The surface addressed here, on bis(5'-nucleosyl)-tetraphosphatase [asymmetrical], posed a mixed chemical problem. Aliphatic and aromatic side chains lay among acids, bases and amides, spread over strands, helices and loops. A binder had to cover the greasy parts without stranding polar groups that water would otherwise satisfy.

Target sequence: MAKTEEEWSAGVILFRLRRGGQGKDKDKDKEEQWEREYLLLQHREGHWDFPKGHIEPTEDLKEAACRELREETQIDSTKLIPGFQGLIEYDLERGGRSIEKRVIYFLGETEVEEVRLSKEHQAFVWFGYREALERLTYENSRFLLRQAEQFLKEKEEEDRSRGREE

Starting binder, a 76-residue minibinder: MSDRDRAPRFDDEEDFALALLRLVARRDGDEPTKEELRRMEAIIRDEFGPDLRSASFDELDDRLAYAERKLRAERQ

Modelled complex:
Amino acid sequence: MAKTEEEWSAGVILFRLRRGGQGKDKDKDKEEQWEREYLLLQHREGHWDFPKGHIEPTEDLKEAACRELREETQIDSTKLIPGFQGLIEYDLERGGRSIEKRVIYFLGETEVEEVRLSKEHQAFVWFGYREALERLTYENSRFLLRQAEQFLKEKEEEDRSRGREE
Amino acid sequence: MSDRDRAPRFDDEEDFALALLRLVARRDGDEPTKEELRRMEAIIRDEFGPDLRSASFDELDDRLAYAERKLRAERQ
Repeated sequence: MAKTEEEWSAGVILFRLRRGGQGKDKDKDKEEQWEREYLLLQHREGHWDFPKGHIEPTEDLKEAACRELREETQIDSTKLIPGFQGLIEYDLERGGRSIEKRVIYFLGETEVEEVRLSKEHQAFVWFGYREALERLTYENSRFLLRQAEQFLKEKEEEDRSRGREE
Repeated sequence: MSDRDRAPRFDDEEDFALALLRLVARRDGDEPTKEELRRMEAIIRDEFGPDLRSASFDELDDRLAYAERKLRAERQ
């Protein structure tokens, strides 16, 4: 009879802002045509996902997520966006044991442009939302990306409404 | 790796908090009921505030021990 074990990892859905499509008229770019680009990493096993890794016993969850991002990409300047947390759960088997895998994702923004991969990854891309959805290997990662994009859109709308009220 | 339905299960704060506290309790060999987890989460929120995301697992373990002691005292 197999015992169920739990393993926890933490990660960051990381984006940056880039100017989408070069404006034909610089004076008309007051609304700023910024697009979010999300960082995806390709593991040496071939799958594409967000940066993540195991949580160490003495870390808080945000520390673990940012440490793993730093170890995997050397990005060390990240602003975590409050109010969004994602949780992925799935089962895997290892050595005859059933393991419940859980990954906690935070949402973060960076202005750092350089990515330096660890040995465990073979490629990275910065993709806009639609392209990132297509590139992600797992449906749960795609579901999280949809939630993150929707959260960011709602936060932007709330900020506009609040600024207008006062 | 065959992942058919890895849709996220937690999209609100309470469900996230209960899942995290269950994880910590199970690492200690405990299997609290859902009702016990709710009560302990409420106790932790009142004493330490609602933010579990910045706490380490060691801190969460201590908070659970505190909540368990308080819950037992309420039943006496």

All structures here were modelled, and every statement about binding is a prediction drawn from those models, not a measurement. The starting design had no reliable placement on the target.

## Trial 1: L20W

With L20W in place, predicted binding fell. The edit put a bulky indole on the binder's first helix. Neither version docked convincingly, so no contact could account for the loss. Leucine stayed.

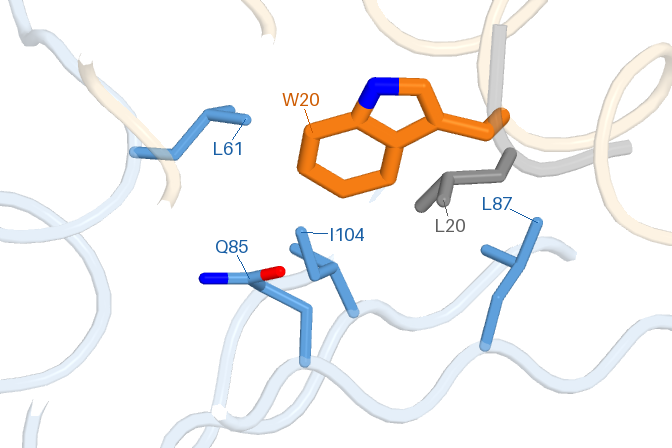
L20W near target L61, Q85, L87 and I104, with the old binder overlaid on the new pose (old side chain gray, new one orange, target residues blue). The close-ups each come from a single predicted structure, whose polar contacts are dashed; the text counts only contacts that most of the models share.

## Trial 2: A19K

A19K matched the best design so far in predicted binding. Where the alanine version had no dependable pose, the lysine reached from the first helix to target L87, presumably using its hydrocarbon stem. That contact brought no clear benefit, and the edit was dropped.

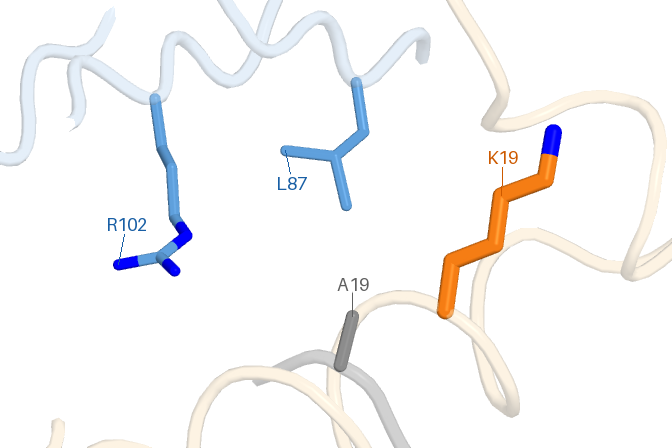
A19K with target L87 and R102.

## Trial 3: L23F

As I read the prediction, L23F was a non-event for binding. An aromatic ring at this first-helix position left the placement as uncertain as before, so leucine was retained.

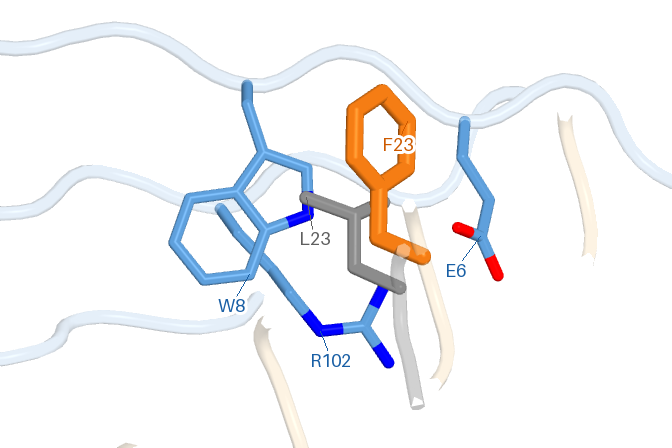
L23F with target E6, W8 and R102.

## Trial 4: P8M

There was reason to expect that P8M made binding stronger. The binder now had a defined pose, in which M8, in its first strand, formed a backbone hydrogen bond with target L87 and lay against that residue's side chain. Proline lacks an amide hydrogen and fits poorly in most strand positions, so removing it plausibly let the binder pair with the target's strand. Methionine's own packing may also have helped. This became the best design so far.

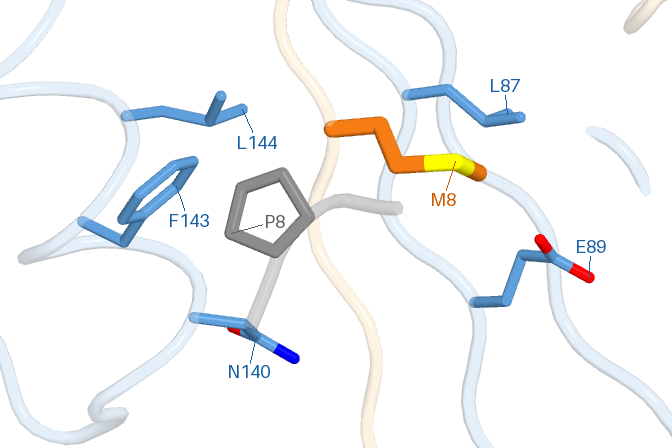
P8M with target L87, E89, N140, F143 and L144.

## Trial 5: R6N

For the R6N variant, the modelled strength of binding persisted. This loop residue, just ahead of the binder's strand, kept its backbone hydrogen bond to target E89, although binder D5 lost touch with target Y90. A main-chain bond needs no particular side chain, which probably explained the tolerance. The edit was not kept.

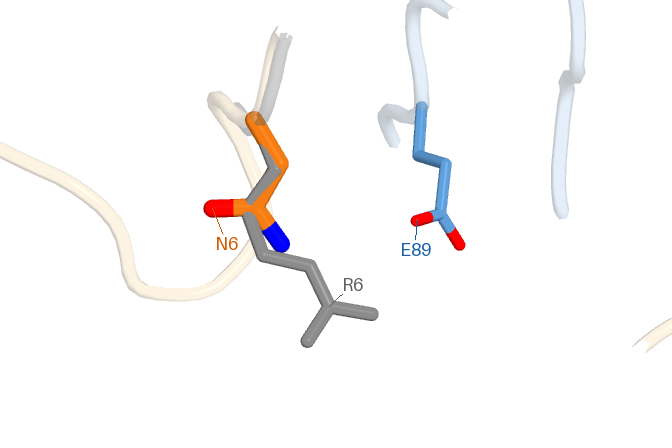
R6N with target E89.

## Trial 6: R6N/F10E/S56Y

Where R6N/F10E/S56Y was made, predicted affinity slipped a long way, and the pose became unreliable. Besides R6's bond to target E89, the parent had binder F10 pairing its backbone with target Q85 and resting on Q85 and L87. Binder S56, in a loop, had sat against target T58 and E59.

Since R6N alone had been neutral, suspicion fell on a charge replacing the phenyl ring, or a large ring replacing serine. The trial could not separate these, and the set was discarded.

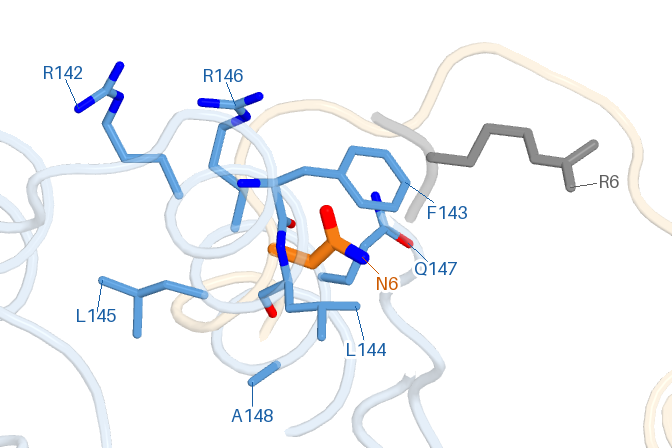
R6N, with the variant overlaid on the earlier design's pose, near target R142 through A148.

## Trial 7: F10M/L20Q/L52W

With F10M/L20Q/L52W in place, computed binding fell sharply, and no trustworthy pose remained. Binder F10 had lain on target Q85 and L87, binder L20 on target W8, and the binder's loop residue L52 had grazed target L61. The set removed a ring, made a hydrophobic contact polar and added bulk, any of which might have unsettled the interface. None of the edits was retained.

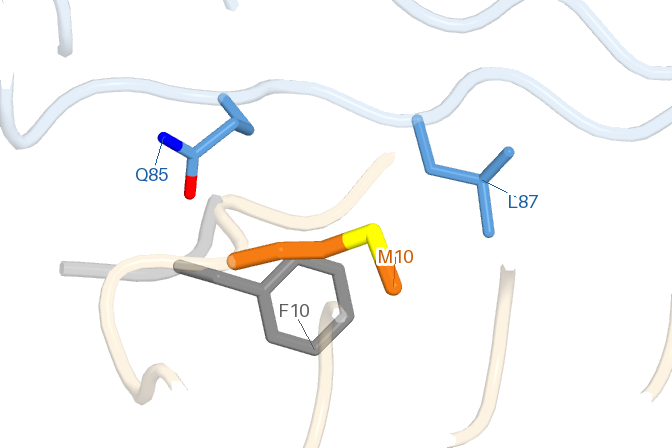
F10M with target Q85 and L87.

## Trial 8: F16V/D58N

F16V/D58N fell far short of the best design so far in predicted binding, and its placement was uncertain. F16 had extended from the binder's first helix to target Q85 and I104, while D58, in its third helix, had only brushed target P57 and T58. Valine's shorter reach seemed the likelier cause, but the edits were not tested apart. Both were dropped.

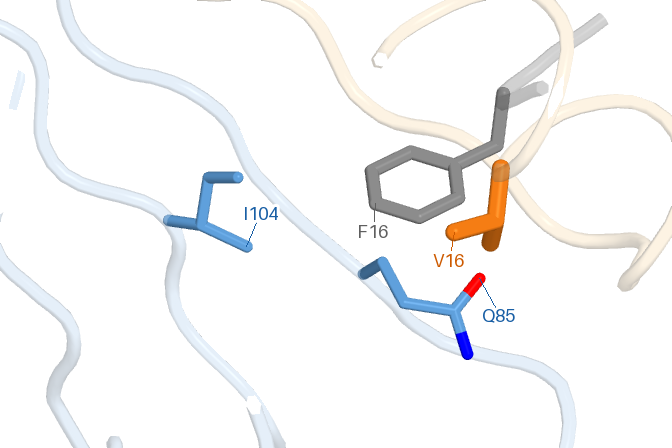
F16V with target Q85 and I104.

## Trial 9: F10I

To my eye, F10I was a predicted loss for binding. This single edit in the binder's strand left no credible pose, where phenylalanine had bonded to the backbone of target Q85 and covered Q85 and L87. Isoleucine is hydrophobic and well suited to strands, so those properties alone appeared insufficient. The flat ring probably mattered, and it stayed.

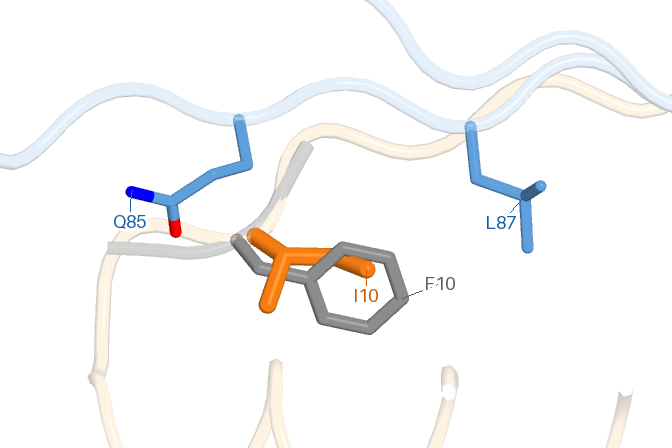
F10I with target Q85 and L87.

## Trial 10: R9V

R9V could be expected to make binding stronger. Arginine in the binder's strand had contacted target F84, Q147 and F151, with a hydrogen bond to Q147. Valine kept only the packing against F84 and Q147. Elsewhere, binder F16 reached target L61, and binder R53 lost its backbone bond to target K62.

The contacts alone did not explain the gain. Valine's preference for strands, and the removal of a flexible charge from an aromatic patch, were reasonable possibilities. The edit was carried forward.

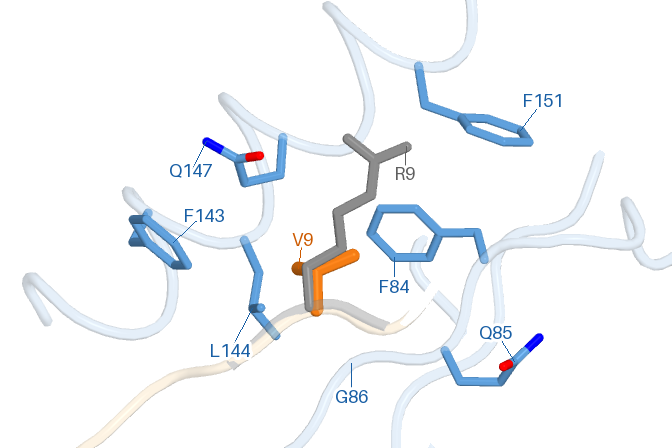
R9V with target F84, Q85, G86, F143, L144, Q147 and F151.

## Trial 11: R4A/D5N/F57L

For the R4A/D5N/F57L variant, the predicted strength of binding grew. In the binder's opening loop, A4 gave up arginine's salt bridge to target D91. Where D5 had merely skimmed target E89, Y90 and N140, N5 settled against Y90 and hydrogen-bonded to N140. In the binder's third helix, L57 met the same target residues as phenylalanine had: W8, I55 and L61.

Binder M8 regained contact with target L87, binder R27 met target W8, and binder R53 recovered its backbone bond to target K62, while binder F16 left target L61. A neutral amide may have suited the neighbourhood of target E89 better than an acid, but no edit could be credited alone. All three were kept.

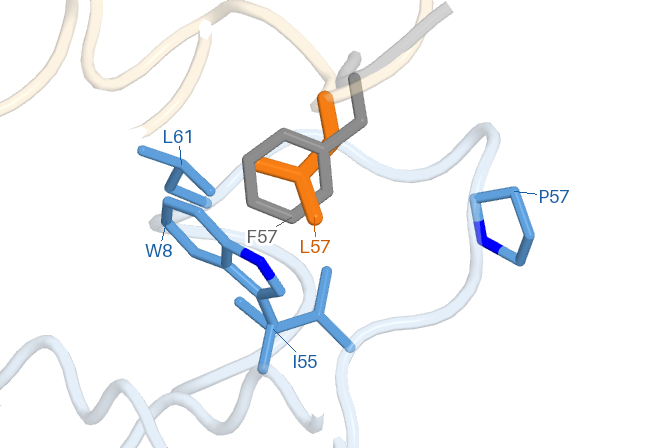
F57L with target W8, I55, P57 and L61.

## Trial 12: R27Q/D51N

Where R27Q/D51N was made, modelled affinity was preserved. Arginine in the binder's first helix had lain against target E6 and W8. Glutamine touched E6 and R102 and hydrogen-bonded to W8 and R102. Meanwhile, the binder's loop residue N51 lost aspartate's salt bridge to target K62.

Binder E13 took up a salt bridge with that lysine, and binder L20 reached target L87 and I104. However, binder M8 lost its packing on L87, and binder R53 lost its backbone bonds to target L61 and K62. Gains and losses may have cancelled, and the pair was not adopted.

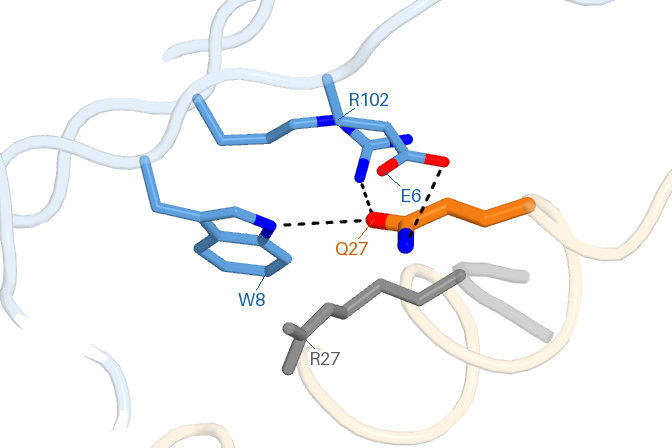
R27Q with target E6, W8 and R102.

## Trial 13: A7V/R26K/S54E

With A7V/R26K/S54E in place, predicted binding stayed level. Valine in the binder's strand added target I88 and L144 to alanine's contacts with N140 and F143. Binder K26, in the first helix, remained a positive charge near target R102. In the binder's loop, E54 formed a salt bridge with target K62, where serine had been at the fringe of D60 and K62. The added contacts yielded no net gain, and the set was left behind.

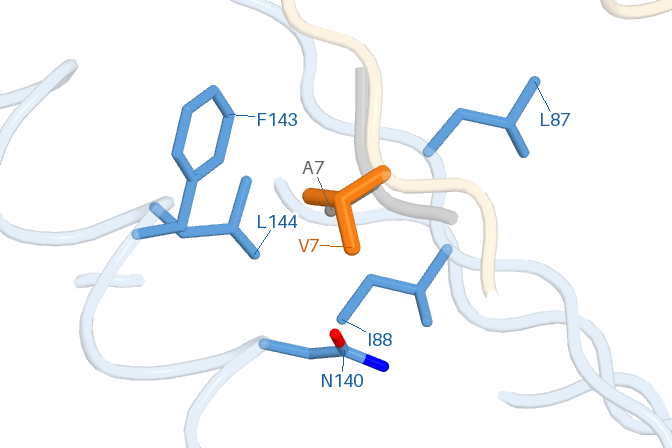
A7V with target L87, I88, N140, F143 and L144.

## Trial 14: F10M

F10M underperformed the best design so far in computed binding. Phenylalanine's backbone bond to target Q85 and its packing on L87 gave way to glancing contacts with target F84 through L87. Binder N5 also lost its hydrogen bond to target N140. As with isoleucine, a hydrophobic substitute fell short, suggesting that the ring helped seat the strand. F10 stayed.

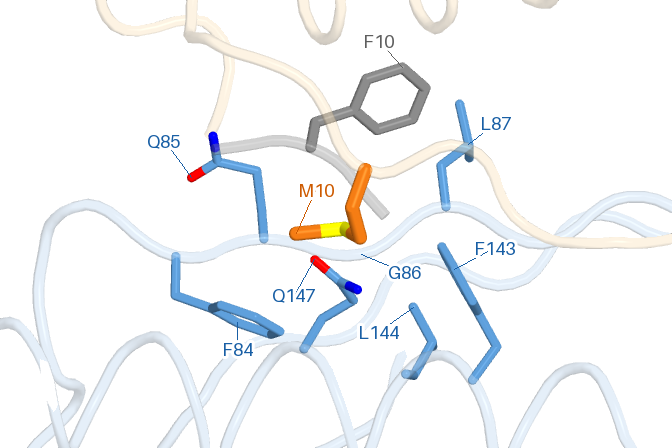
F10M, with the old binder overlaid on the new pose, near target F84 through L87, F143, L144 and Q147.

## Trial 15: D3L

The way I saw the model, D3L made no real difference to binding. Aspartate in the binder's opening loop had no persistent partner, and leucine only grazed target D91. This position seemed too peripheral to matter much, and the edit was not kept.

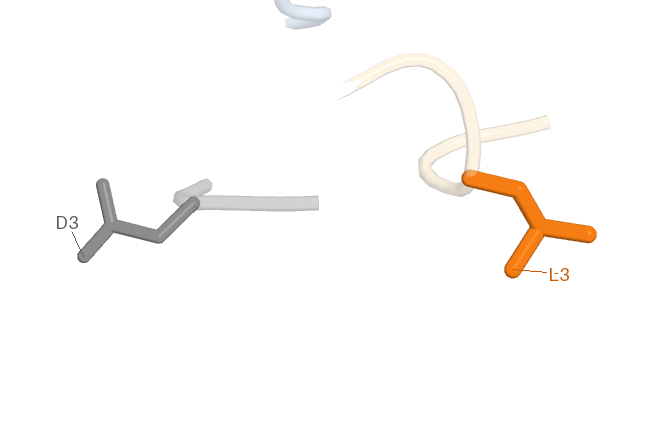
D3L, with the old binder overlaid on the new pose and no target residue close enough to draw.

## Trial 16: D11T/R27Q

There were grounds to expect stronger binding from D11T/R27Q. Just past the binder's strand, aspartate had scarcely reached target G83, whereas threonine lay against target F151. Binder Q27 kept the contact with target E6 and replaced arginine's packing on W8 with a hydrogen bond. Binder S54 gained a hydrogen bond to target K62, and binder L57 a backbone bond to target P57.

Threonine plausibly made a better neighbour for an aromatic ring than a carboxylate did. Unlike trial 12, this variant also retained binder D51. Neither edit had been tested alone, so the credit remained shared, and both were carried forward.

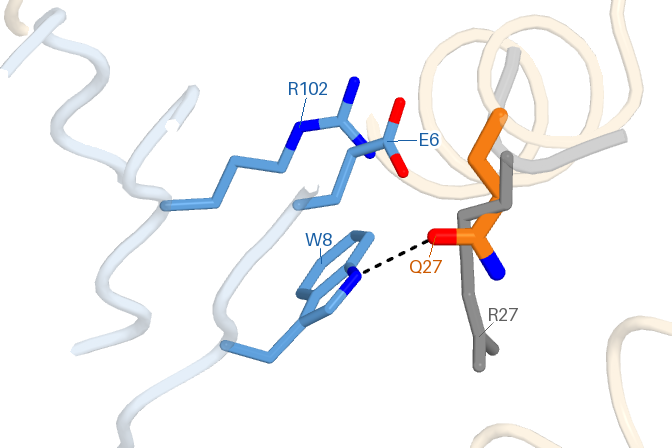
R27Q with target E6, W8 and R102.

## Trial 17: R26H

For the R26H variant, the expected strength of binding held. Arginine in the binder's first helix had formed a salt bridge with target E89 while sitting near the like charge of target R102. Histidine gave up both and hydrogen-bonded to target E100. Losing an attraction along with a repulsion may have evened out, and arginine stayed.

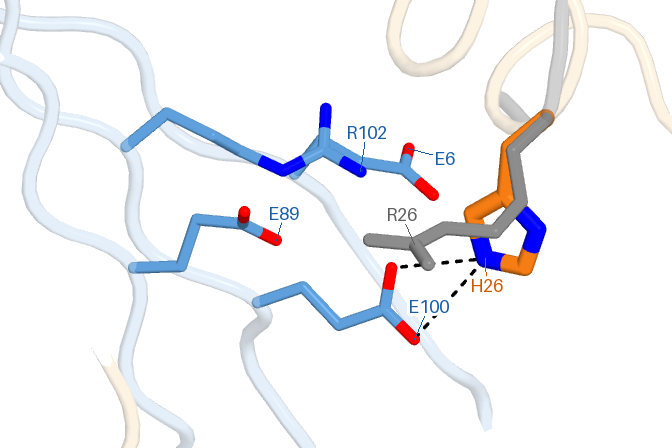
R26H with target E6, E89, E100 and R102.

## Trial 18: K70V

Where K70V was made, predicted affinity was unchanged in any meaningful way. Neither side chain at this position in the binder's third helix made lasting contact with the target, which fitted the result. The edit was dropped.

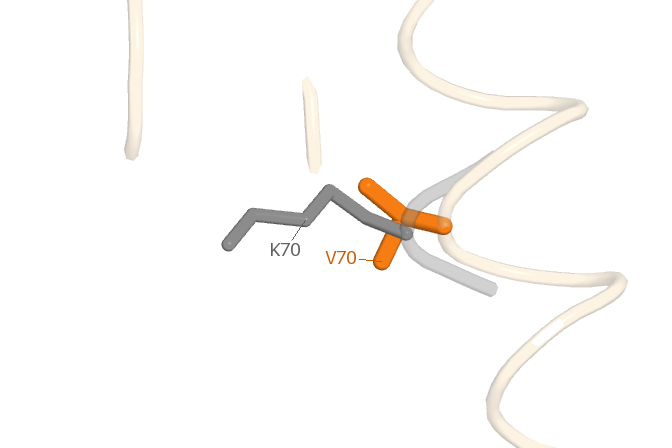
K70V, with no target residue close enough to draw.

## The best design

The best design overall came from trial 16 and carried R4A/D5N/P8M/R9V/D11T/R27Q/F57L. Its predicted binding was far better than the start's, and its interface was modelled with confidence.

Final sequence: MSDANRAMVFTDEEDFALALLRLVARQDGDEPTKEELRRMEAIIRDEFGPDLRSASLDELDDRLAYAERKLRAERQ

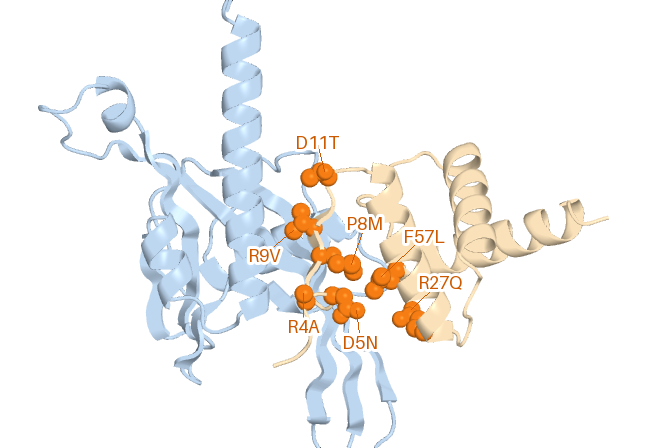
The whole final complex, with the target pale blue, the binder pale orange and the side chains that differ from the start as orange spheres.

## What the target wanted

The predictions favored pairing with the target's strand, through backbone bonds from binder R6, M8 and F10 to target E89, L87 and Q85. Along that stretch of the binder, they favored methionine over proline at 8, valine over arginine at 9, and phenylalanine at 10. Binder A7 faced target N140 and F143, and neutral T11 rested on target F151.

The binder's first helix supplied hydrophobic cover, with F16 on target Q85 and I104, and L20, L23 and V24 around target W8. Binder Q27 added a hydrogen bond to that tryptophan, and binder L57 met it along with target I55 and L61. Binder residues 53 to 58 held the target's P57 to K62 segment, largely through backbone bonds, while binder D51 paired with K62. Many of these contacts were never tested singly.

The clearest thing to avoid was replacing binder F10, since every variant that did so was predicted to bind worse. The predictions also disfavored tryptophan at binder position 20 in the starting design and, less certainly, the combinations that shrank F16, made L20 polar, or enlarged L52 or S56. Edits at the peripheral binder positions 3 and 70 brought no predicted benefit.